Target, a class F sortase from Pseudonocardiaceae (possibly a single domain of it): MTASSAPTTVTTPPPGQRPGTIRLAAGGSARLVRREITPDGTLPIPESLDEAAWWGVGLGAPNGAAVLSGHVNWRGRTGPFDELWRAERGQPVTISDAAGLRWTYRVTEILTLHKDELPRHAERLFNARGPHRVVLVTCGGDFVGGTDGYRDNRIVVAEPVSPQAHLN

Starting binder, a nanobody: DVQLVESGGGLVQPGGSLRLSCAASGDTGIYLSMGWYRQAPGKQRELVATIFGLGIIYYADSVKGRFTISRDNAKNTVYLQMNSLRPEDTAVYYCNAEIVDRSLVGYEYWGQGTLVTVSS

Co-folded model of the target and the binder:
């Protein structure tokens, strides 16, 4: 039963909030840095292990994906998104926005996609119009998965917990 | 407000080539994707090719190997080079962009469409 109910709803869509820091269930954390599309159409690789890139909509936006990409490893060290390979449905994803408010999402979908298959899923995963969600993507140049022979992306989709999760 | 302006459509013989352009103008938001859809008479609009901000490029199976999408991010312009055209490629081609504005909210924009006719 929704208590939807602000009795006078403004028709302007609520703004999204700028992400600040992500914390994952097994302790991976990173500072979120906005990355824009480069002139050649690629997203820059995060510059350090304590950073992850963010692009897309803001936290709590009415629609669309907030996309976060982070390292599994970097120059031989474990990165904050390494744990995505062991993620399970229902796990929390907590992101503090730039104003310090906490936003909680919960994992609803987990995919492992060969890089050659990712384009077939990109519209569904990353669009700005579908239900609001956070999409976590592994990035980086090193061989992930070890035994696969090819580079795969591990992708974790998380959806907002109830509206009360927006209030800390 | 963002406007998408398409050009480059026309009549061409089978086996010929056309290059479509779509220039985006207006607000200075961040472009998440730009791409091309097409709609043939009596059919649903279908995605032809899209380039996403992560550098991911998608092509529909029916055009892969014949069409090439490219993007000039500095000019917010996307191009579709269409080679080896077939009568089945006849459609109105629409430019599409997804943009995040200053409020970090996503919006979708469409161009007016440009007709491509492939006919002997």
């Amino acid at each position: 039963m929704t208590a939807s109910s602000a009795p006078t709803t403004v028709t302007t869509p609520p703004p999204g909030q700028r992400p600040g820091t992500i914390r994952l269930a097994a302790g991976g954390s990173a500072r979120l840095v906005r990355r824009e599309i480069t002139p050649d159409g690629t997203l820059p690789i995060p510059e350090s292990l304590d950073e992850a890139a963010w692009w897309g909509v803001g936290l709590g936006a009415p629609n669309g994906a907030a996309v976060l990409s982070g390292h599994v490893n970097w120059r031989g060290r474990t990165g904050p998104f390494d744990e995505l390979w062991r993620a399970e449905r229902g796990q929390p994803v907590t992101i503090s926005d730039a104003a310090g408010l906490r936003w909680t999402y919960r994992v609803t979908e987990i995919l492992t996609l060969h890089k050659d298959e990712l384009p077939r899923h990109a519209e569904r995963l990353f669009n700005a119009r579908g239900p609001h969600r956070v999409v976590l993507v592994t990035c980086g140049g090193d061989f992930v998965g070890g035994t696969d022979g090819y580079r795969d992306n591990r992708i974790v989709v998380a959806e907002p917990v109830s509206p009360q999760a927006h209030l800390n | 407000d963002v406007q998408l302006v398409e050009s480059g459509g026309g009549l061409v013989q089978p086996g010929g080539s056309l290059r479509l352009s779509c220039a985006a103008s207006g607000d200075t938001g961040i472009y998440l994707s730009m791409g091309w859809y097409r709609q043939a008479p009596g059919k649903q609009r279908e995605l032809v090719a899209t380039i996403f901000g992560l550098g991911i490029i998608y092509y529909a199976d029916s055009v892969k190997g014949r069409f090439t999408i490219s993007r000039d991010n500095a000019k917010n312009t996307v191009y579709l080079q269409m080679n080896s055209l077939r009568p089945e490629d006849t459609a109105v081609y629409y430019c599409n962009a997804e943009i995040v504005d200053r409020s970090l909210v996503g919006y979708e924009y469409w161009g007016q469409g440009t007709l491509v006719t492939v006919s002997s």

Residues are numbered sequentially along each chain, not by an antibody scheme. All structures and outcomes here were computed, and none has been tested by experiment.

The site combined a helical stretch of the target (Pro119, Arg120, Ala122, Glu123, Phe126), strand residues Trp54 and Trp55, and several loops. The nanobody's CDR2 lay against the helical stretch and Trp55, while CDR1 reached Arg34, Glu36, Trp55 and Ala128. CDR3 ran across target loops at residues 15–18, 56–62 and 127–129. The starting design served as the first baseline.

## Mutant 1: Gly53Met

With Gly53Met present, the binder's hold on the target was predicted to loosen sharply. Gly53 in CDR2 had only grazed target Ile37, Leu43 and Trp55, and the mutant could not be placed reliably on the target. Methionine would ordinarily suit such nonpolar neighbours, so either there was no room for it or the loop needed the backbone freedom of glycine. The substitution was dropped.

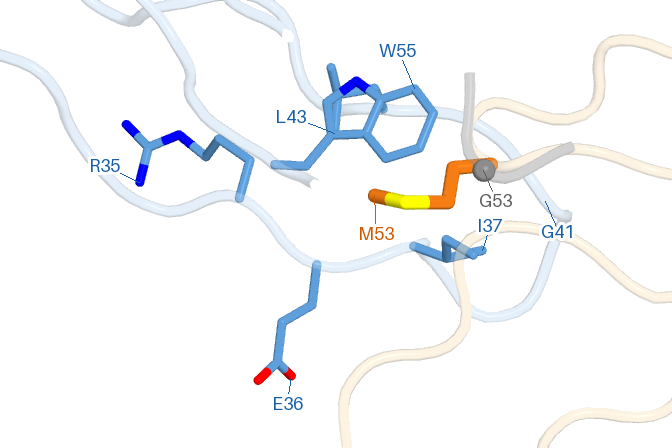
Gly53Met laid onto the baseline pose near target Ile37, Leu43 and Trp55, with the old side chain gray, the new one orange and target residues blue. These views use one predicted model apiece and draw its polar contacts as dashes; the text goes by what most predictions agree on, which may be fewer bonds.

## Mutant 2: Ile30Val

According to the structural model, Ile30Val left binding essentially unaffected. Ile30 in CDR1 had rested against target Arg34 and Glu36, whereas valine, one carbon smaller, only brushed them. This contact between a nonpolar side chain and two charged ones apparently contributed little. The baseline kept isoleucine.

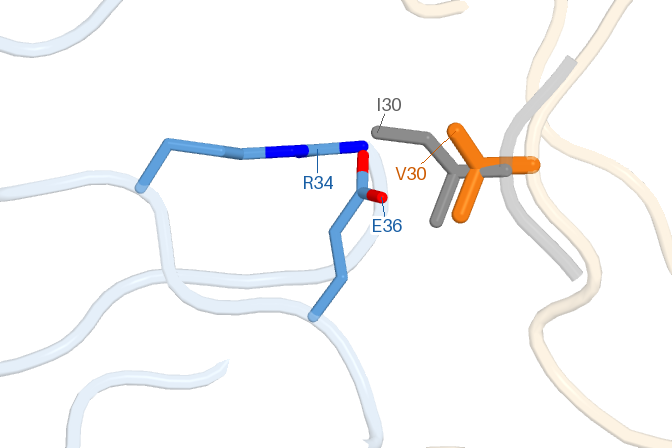
Ile30Val beside target Arg34 and Glu36.

## Mutant 3: Ser103Val

Ser103Val, computed against the baseline, came out flat for binding. Both residues at this CDR3 position leaned on target Pro15 and made a backbone-to-backbone hydrogen bond with Gly16. That bond needs no particular side chain, which probably explains why the hydroxyl was dispensable. Serine stayed.

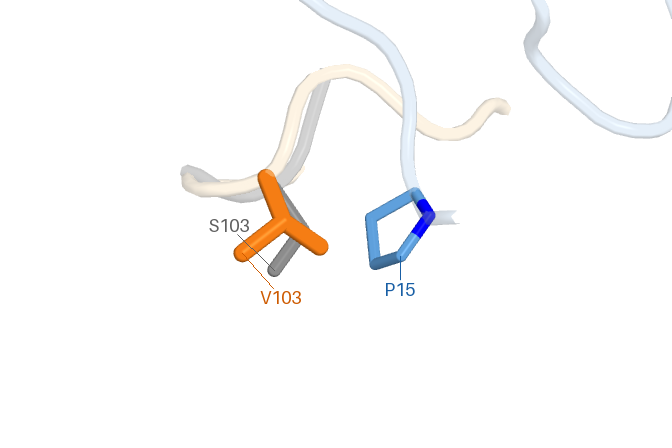
Ser103Val next to target Pro15.

## Mutant 4: Leu104Gly

In silico, the affinity of the Leu104Gly mutant declined relative to the baseline. Leu104 in CDR3 had nestled among target Gly16, Gln17, Arg18, Trp54 and Gly58. Glycine preserved the backbone hydrogen bond to Gly58 but none of the packing. Binder Ser103 also lost contact with target Pro15, and binder Leu54 with target Phe126. The leucine side chain therefore seemed to anchor the loop in a way the hydrogen bond alone could not, and it was retained.

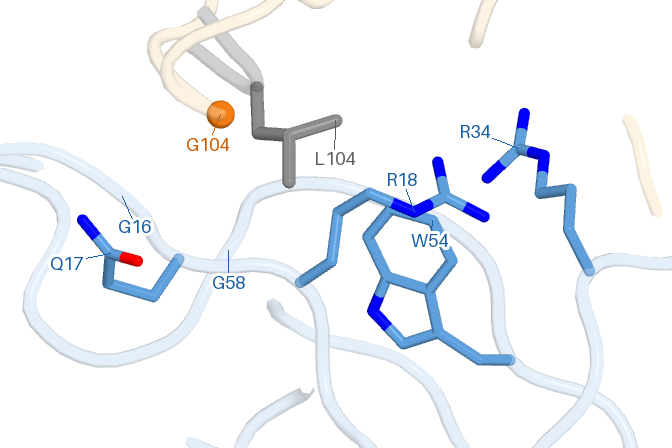
Leu104Gly among target Gly16, Gln17, Arg18, Trp54 and Gly58.

## Mutant 5: Gly106Gln

Given Gly106Gln, predicted binding dropped steeply. Gly106 in CDR3 had passed lightly over target Val57 and Ala128, and the mutant yielded no trustworthy complex. As at position 53, light contact did not imply spare room: a side chain may have collided with the target or disturbed a loop shape that depended on glycine. The baseline was unchanged.

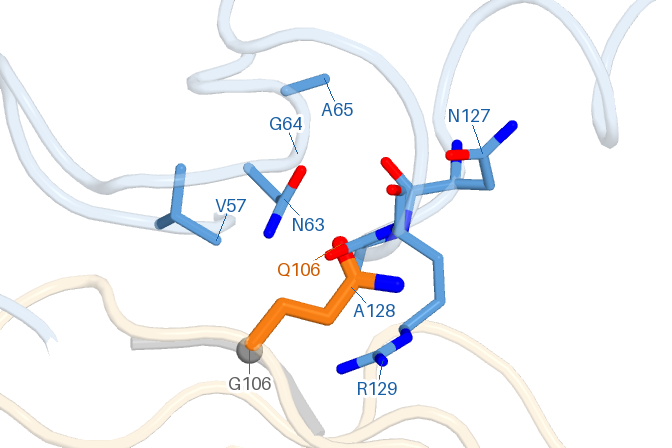
Gly106Gln laid onto the baseline pose near target Val57, Asn63 and Ala128.

## Mutant 6: Ile57Tyr/Tyr58Phe/Leu104Val/Glu108Gln

With Ile57Tyr/Tyr58Phe/Leu104Val/Glu108Gln in place, the binder's hold was expected to weaken greatly. In the baseline, Ile57 had skimmed target Pro119, Tyr58 had lain against Pro119 and Arg120, and Glu108 against Arg129. The mutant's binding mode was too uncertain to read. Shortening Leu104 and removing a negative charge beside target Arg129 were both plausible costs, but neither could be separated from the other substitutions. None was kept.

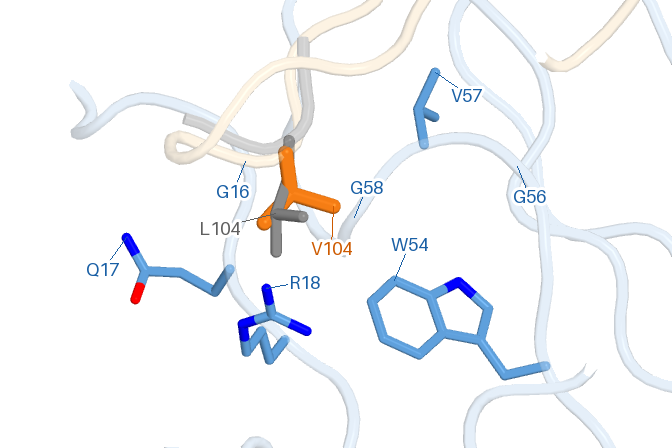
Leu104Val near target Gly16, Arg18, Trp54 and Gly58.

## Mutant 7: Tyr31Val/Tyr107Leu

The structural model indicated that Tyr31Val/Tyr107Leu greatly decreased binding. Tyr31 in CDR1 had made no lasting contact with the target, and Tyr107 in CDR3 had only brushed Pro13, yet the mutant found no dependable position. The contacts did not explain this, although either ring might have supported the binder's own loops. Both tyrosines stayed in the baseline.

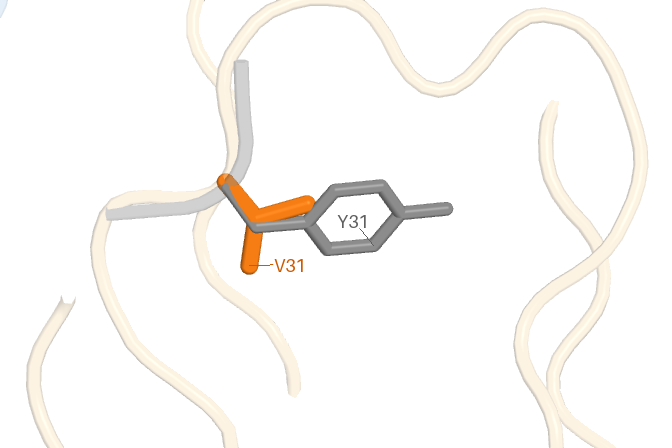
Tyr31Val laid onto the baseline pose, with no target residue near enough to draw.

## Mutant 8: Leu54Ala/Tyr58Val

For Leu54Ala/Tyr58Val versus the baseline, the computed outcome was negative for binding. Leu54 in CDR2 had sat in a hydrophobic patch formed by target Leu43, Trp55 and Phe126, whereas alanine merely grazed Ile37. Val58 lost the tyrosine's contact with target Arg120 and hardly reached Pro119.

Elsewhere, binder Phe52 traded target Ala122 for Asn127, Ile56 left target Leu118, and the salt bridge from binder Asp61 to target Arg120 disappeared. Shrinking both side chains appeared to unseat CDR2, though their separate shares were unknown. The pair was discarded.

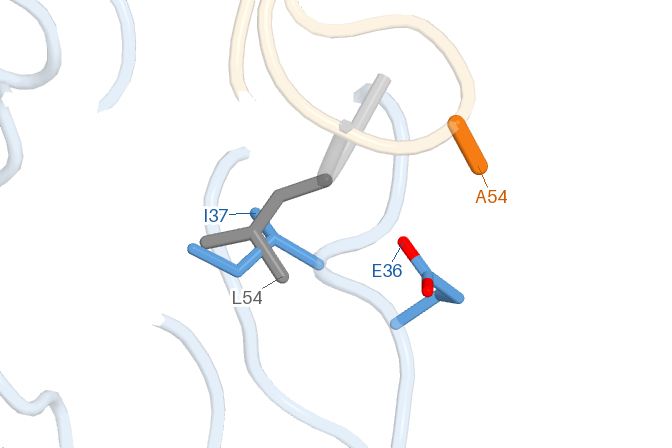
Leu54Ala near target Glu36 and Ile37, with the baseline binder laid onto the mutant's pose.

## Mutant 9: Leu54Trp/Leu104Ala

The modelled affinity of the Leu54Trp/Leu104Ala mutant fell below that of the baseline. The binder's new tryptophan maintained the contacts with target Leu43, Trp55 and Phe126 and added Val67. Ala104 still touched target Gly16 and Trp54 and kept the backbone bond to Gly58, but lost Gln17 and Arg18. By analogy with mutant 4, the smaller residue at 104 was the likelier cause, although the tryptophan was never assessed alone. Neither was carried forward.

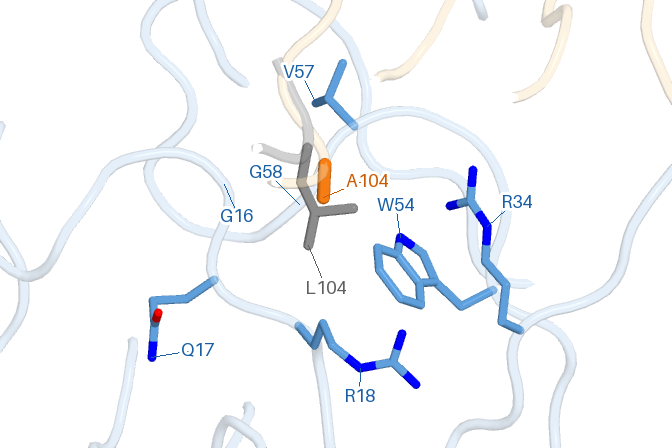
Leu104Ala among target Gly16, Gln17, Arg18, Trp54 and Gly58.

## Mutant 10: Glu98Gln

Given Glu98Gln, the binder's predicted affinity for the target rose. Glu98 in CDR3 had held its negative charge close to target Glu123. Glutamine is almost the same shape but neutral, and its amide can donate a hydrogen bond. It formed one with Glu123 while preserving the packing against Asn127 and Ala128 and the hydrogen bond to the Ala128 backbone. Turning a repulsion into an attraction most likely accounted for the gain. This mutant became the baseline.

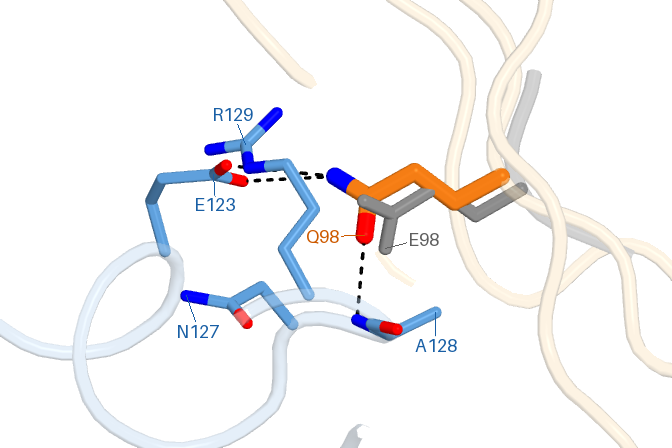
Glu98Gln with target Glu123, Asn127, Ala128 and Arg129.

## Mutant 11: Leu54Ser

Once Leu54Ser was introduced, the binder's hold was predicted to loosen severely. No reliable complex emerged. Serine would remove most of the surface that leucine had laid against target Leu43, Trp55 and Phe126, and would bring a hydroxyl to that nonpolar patch. The mutants carrying alanine or tryptophan here had suffered less despite their second substitutions, suggesting that polarity mattered as well as size. Leucine stayed.

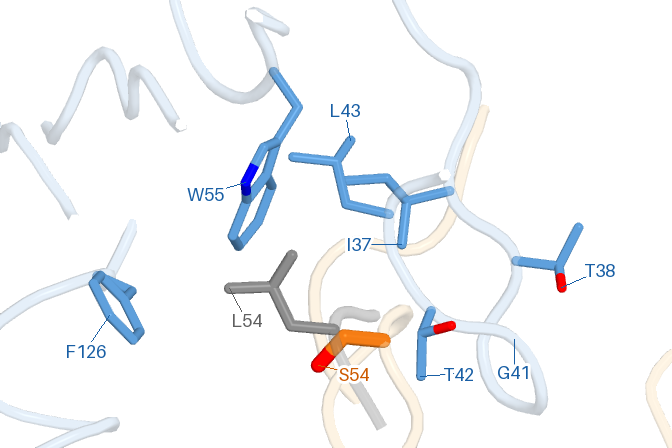
Leu54Ser laid onto the baseline pose near target Leu43, Trp55 and Phe126.

## Mutant 12: Ile30Leu/Ile57Glu/Leu104Ser/Gly106Ile

According to the model, Ile30Leu/Ile57Glu/Leu104Ser/Gly106Ile reduced binding by a wide margin. The mutant could not be docked with any certainty. Ile30 had contacted target Glu36, and Ile57 had only skimmed Pro119. The CDR3 substitutions echoed mutants 4 and 5 by stripping away the leucine anchor and putting bulk at position 106. That made them the main suspects, without proving either responsible. The set was dropped.

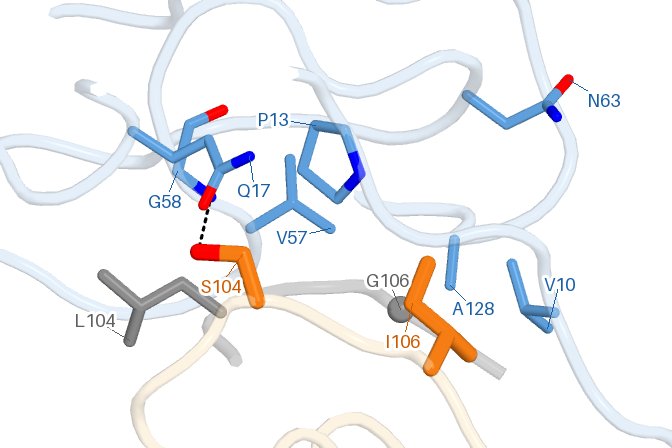
Leu104Ser/Gly106Ile near target Gln17, Val57, Gly58, Asn63 and Ala128.

## Mutant 13: Leu32Phe/Tyr58Asn/Ser103Leu/Gly106Glu

Computed against the baseline, Leu32Phe/Tyr58Asn/Ser103Leu/Gly106Glu was strongly negative for binding. Its position on the target remained unresolved. Leu32 in CDR1 had fitted against target Trp55, Gly56 and Ala128, where phenylalanine may have been too large, and asparagine at 58 offered no ring for Pro119 and Arg120. Position 103 had tolerated valine, but leucine was untested alone. Replacing Gly106 might have been enough, as in mutant 5. The baseline stood.

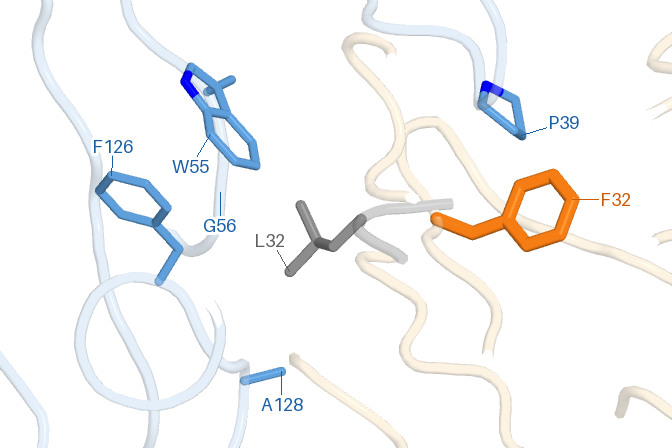
Leu32Phe laid onto the baseline pose near target Trp55, Gly56 and Ala128.

## Mutant 14: Ser33Phe/Phe52Val/Ile56Phe/Val105Thr

In silico, the affinity of the Ser33Phe/Phe52Val/Ile56Phe/Val105Thr mutant improved over the baseline. The binder shifted on the target. Ser33 in CDR1 had made no stable contact, but Phe33 lay against target Trp55, Ala122, Glu123 and Phe126, largely the surface that Phe52 had occupied. The smaller Val52 met Ile37 and Trp55 instead. Phe56 kept Pro119 and exchanged the isoleucine's Leu118, Ala122 and Phe126 for Pro39 and Gly41. Thr105 kept Pro62 but left Pro15.

Binder Leu54 moved off target Trp55 to rest against Glu36 and form a backbone-to-backbone hydrogen bond with Ile37. Binder Ile30 lost target Glu36, and Leu32 lost Ala128. The substitutions at 33 and 52 looked complementary, with one ring taking over from another, but no single change could be credited. All four entered the baseline.

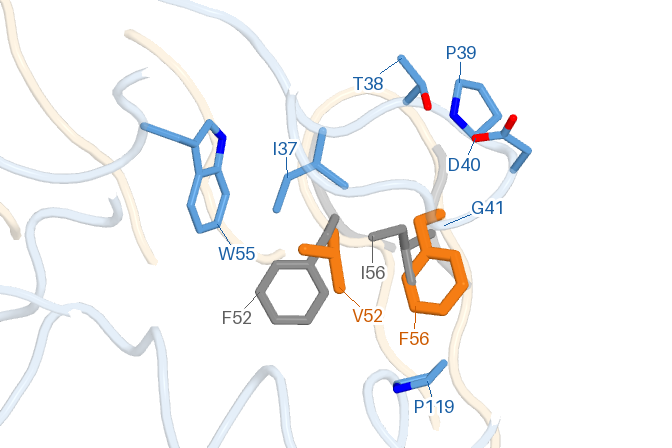
Ile56Phe/Phe52Val near target Ile37, Pro39, Gly41, Trp55 and Pro119, with the previous binder laid onto the mutant's pose.

## Mutant 15: Met34Arg/Tyr107Phe

Given Met34Arg/Tyr107Phe, predicted binding increased. Neither methionine nor arginine at binder position 34 in CDR1 made sustained contact with the target, and Phe107 only brushed target Ala128, as the tyrosine had. The one new contact was between binder Ser103 and target Pro15. The contacts did not really explain the gain, which may have come indirectly through loop shape. Both substitutions were kept.

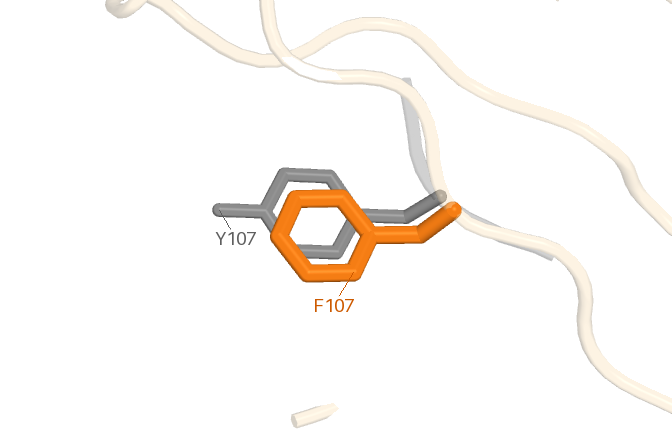
Tyr107Phe, with no target residue near enough to draw.

## The resulting design

Mutant 15 was the best design overall: DVQLVESGGGLVQPGGSLRLSCAASGDTGIYLFRGWYRQAPGKQRELVATIVGLGFIYYADSVKGRFTISRDNAKNTVYLQMNSLRPEDTAVYYCNAQIVDRSLTGFEYWGQGTLVTVSS

It carried Ser33Phe/Met34Arg/Phe52Val/Ile56Phe/Glu98Gln/Val105Thr/Tyr107Phe. It was predicted to bind far better than the starting nanobody, and its interface was modelled with confidence.

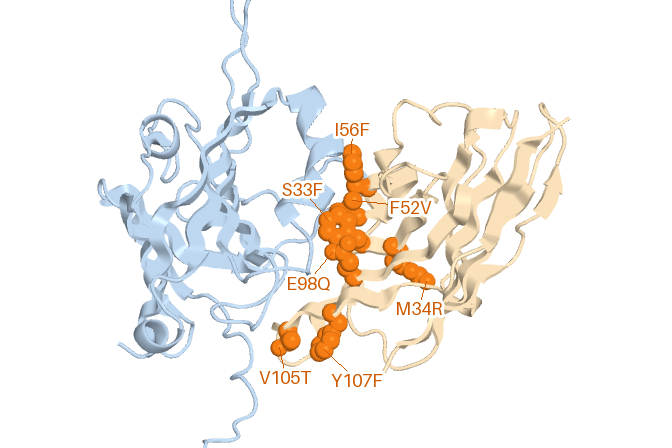
The whole final complex, with the target pale blue, the binder pale orange and the side chains that differ from the start as orange spheres.

## What this target wants from a binder

The predictions favored hydrophobic cover for target Trp55 and the neighbouring helical stretch. In the final design, binder Phe33 spanned Trp55 and Phe126, Leu32 and Val52 also met Trp55, and the rings of Phe56 and Tyr58 lay against Pro119. The arrangement at 33, 52 and 56 was supported only as a group. Leucine was favored at 104, against target Arg18 and Trp54, and at 54, although that evidence predated the shift in pose.

Near target Glu123, the predictions favored a neutral hydrogen-bond donor such as Gln98, and framework Tyr37 also bonded to Glu123 and Arg129. Acidic binder residues paired with the target's arginines, Asp61 with Arg120 and Glu108 with Arg129, though neither was tested alone. Backbone hydrogen bonds from binder positions 54, 103, 104 and 106 tied the loops to the target, and positions 30 and 103 tolerated valine.

The predictions argued against an acid at 98, a small or polar residue at 54, a shortened side chain at 104, and bulk in place of Gly53 or Gly106.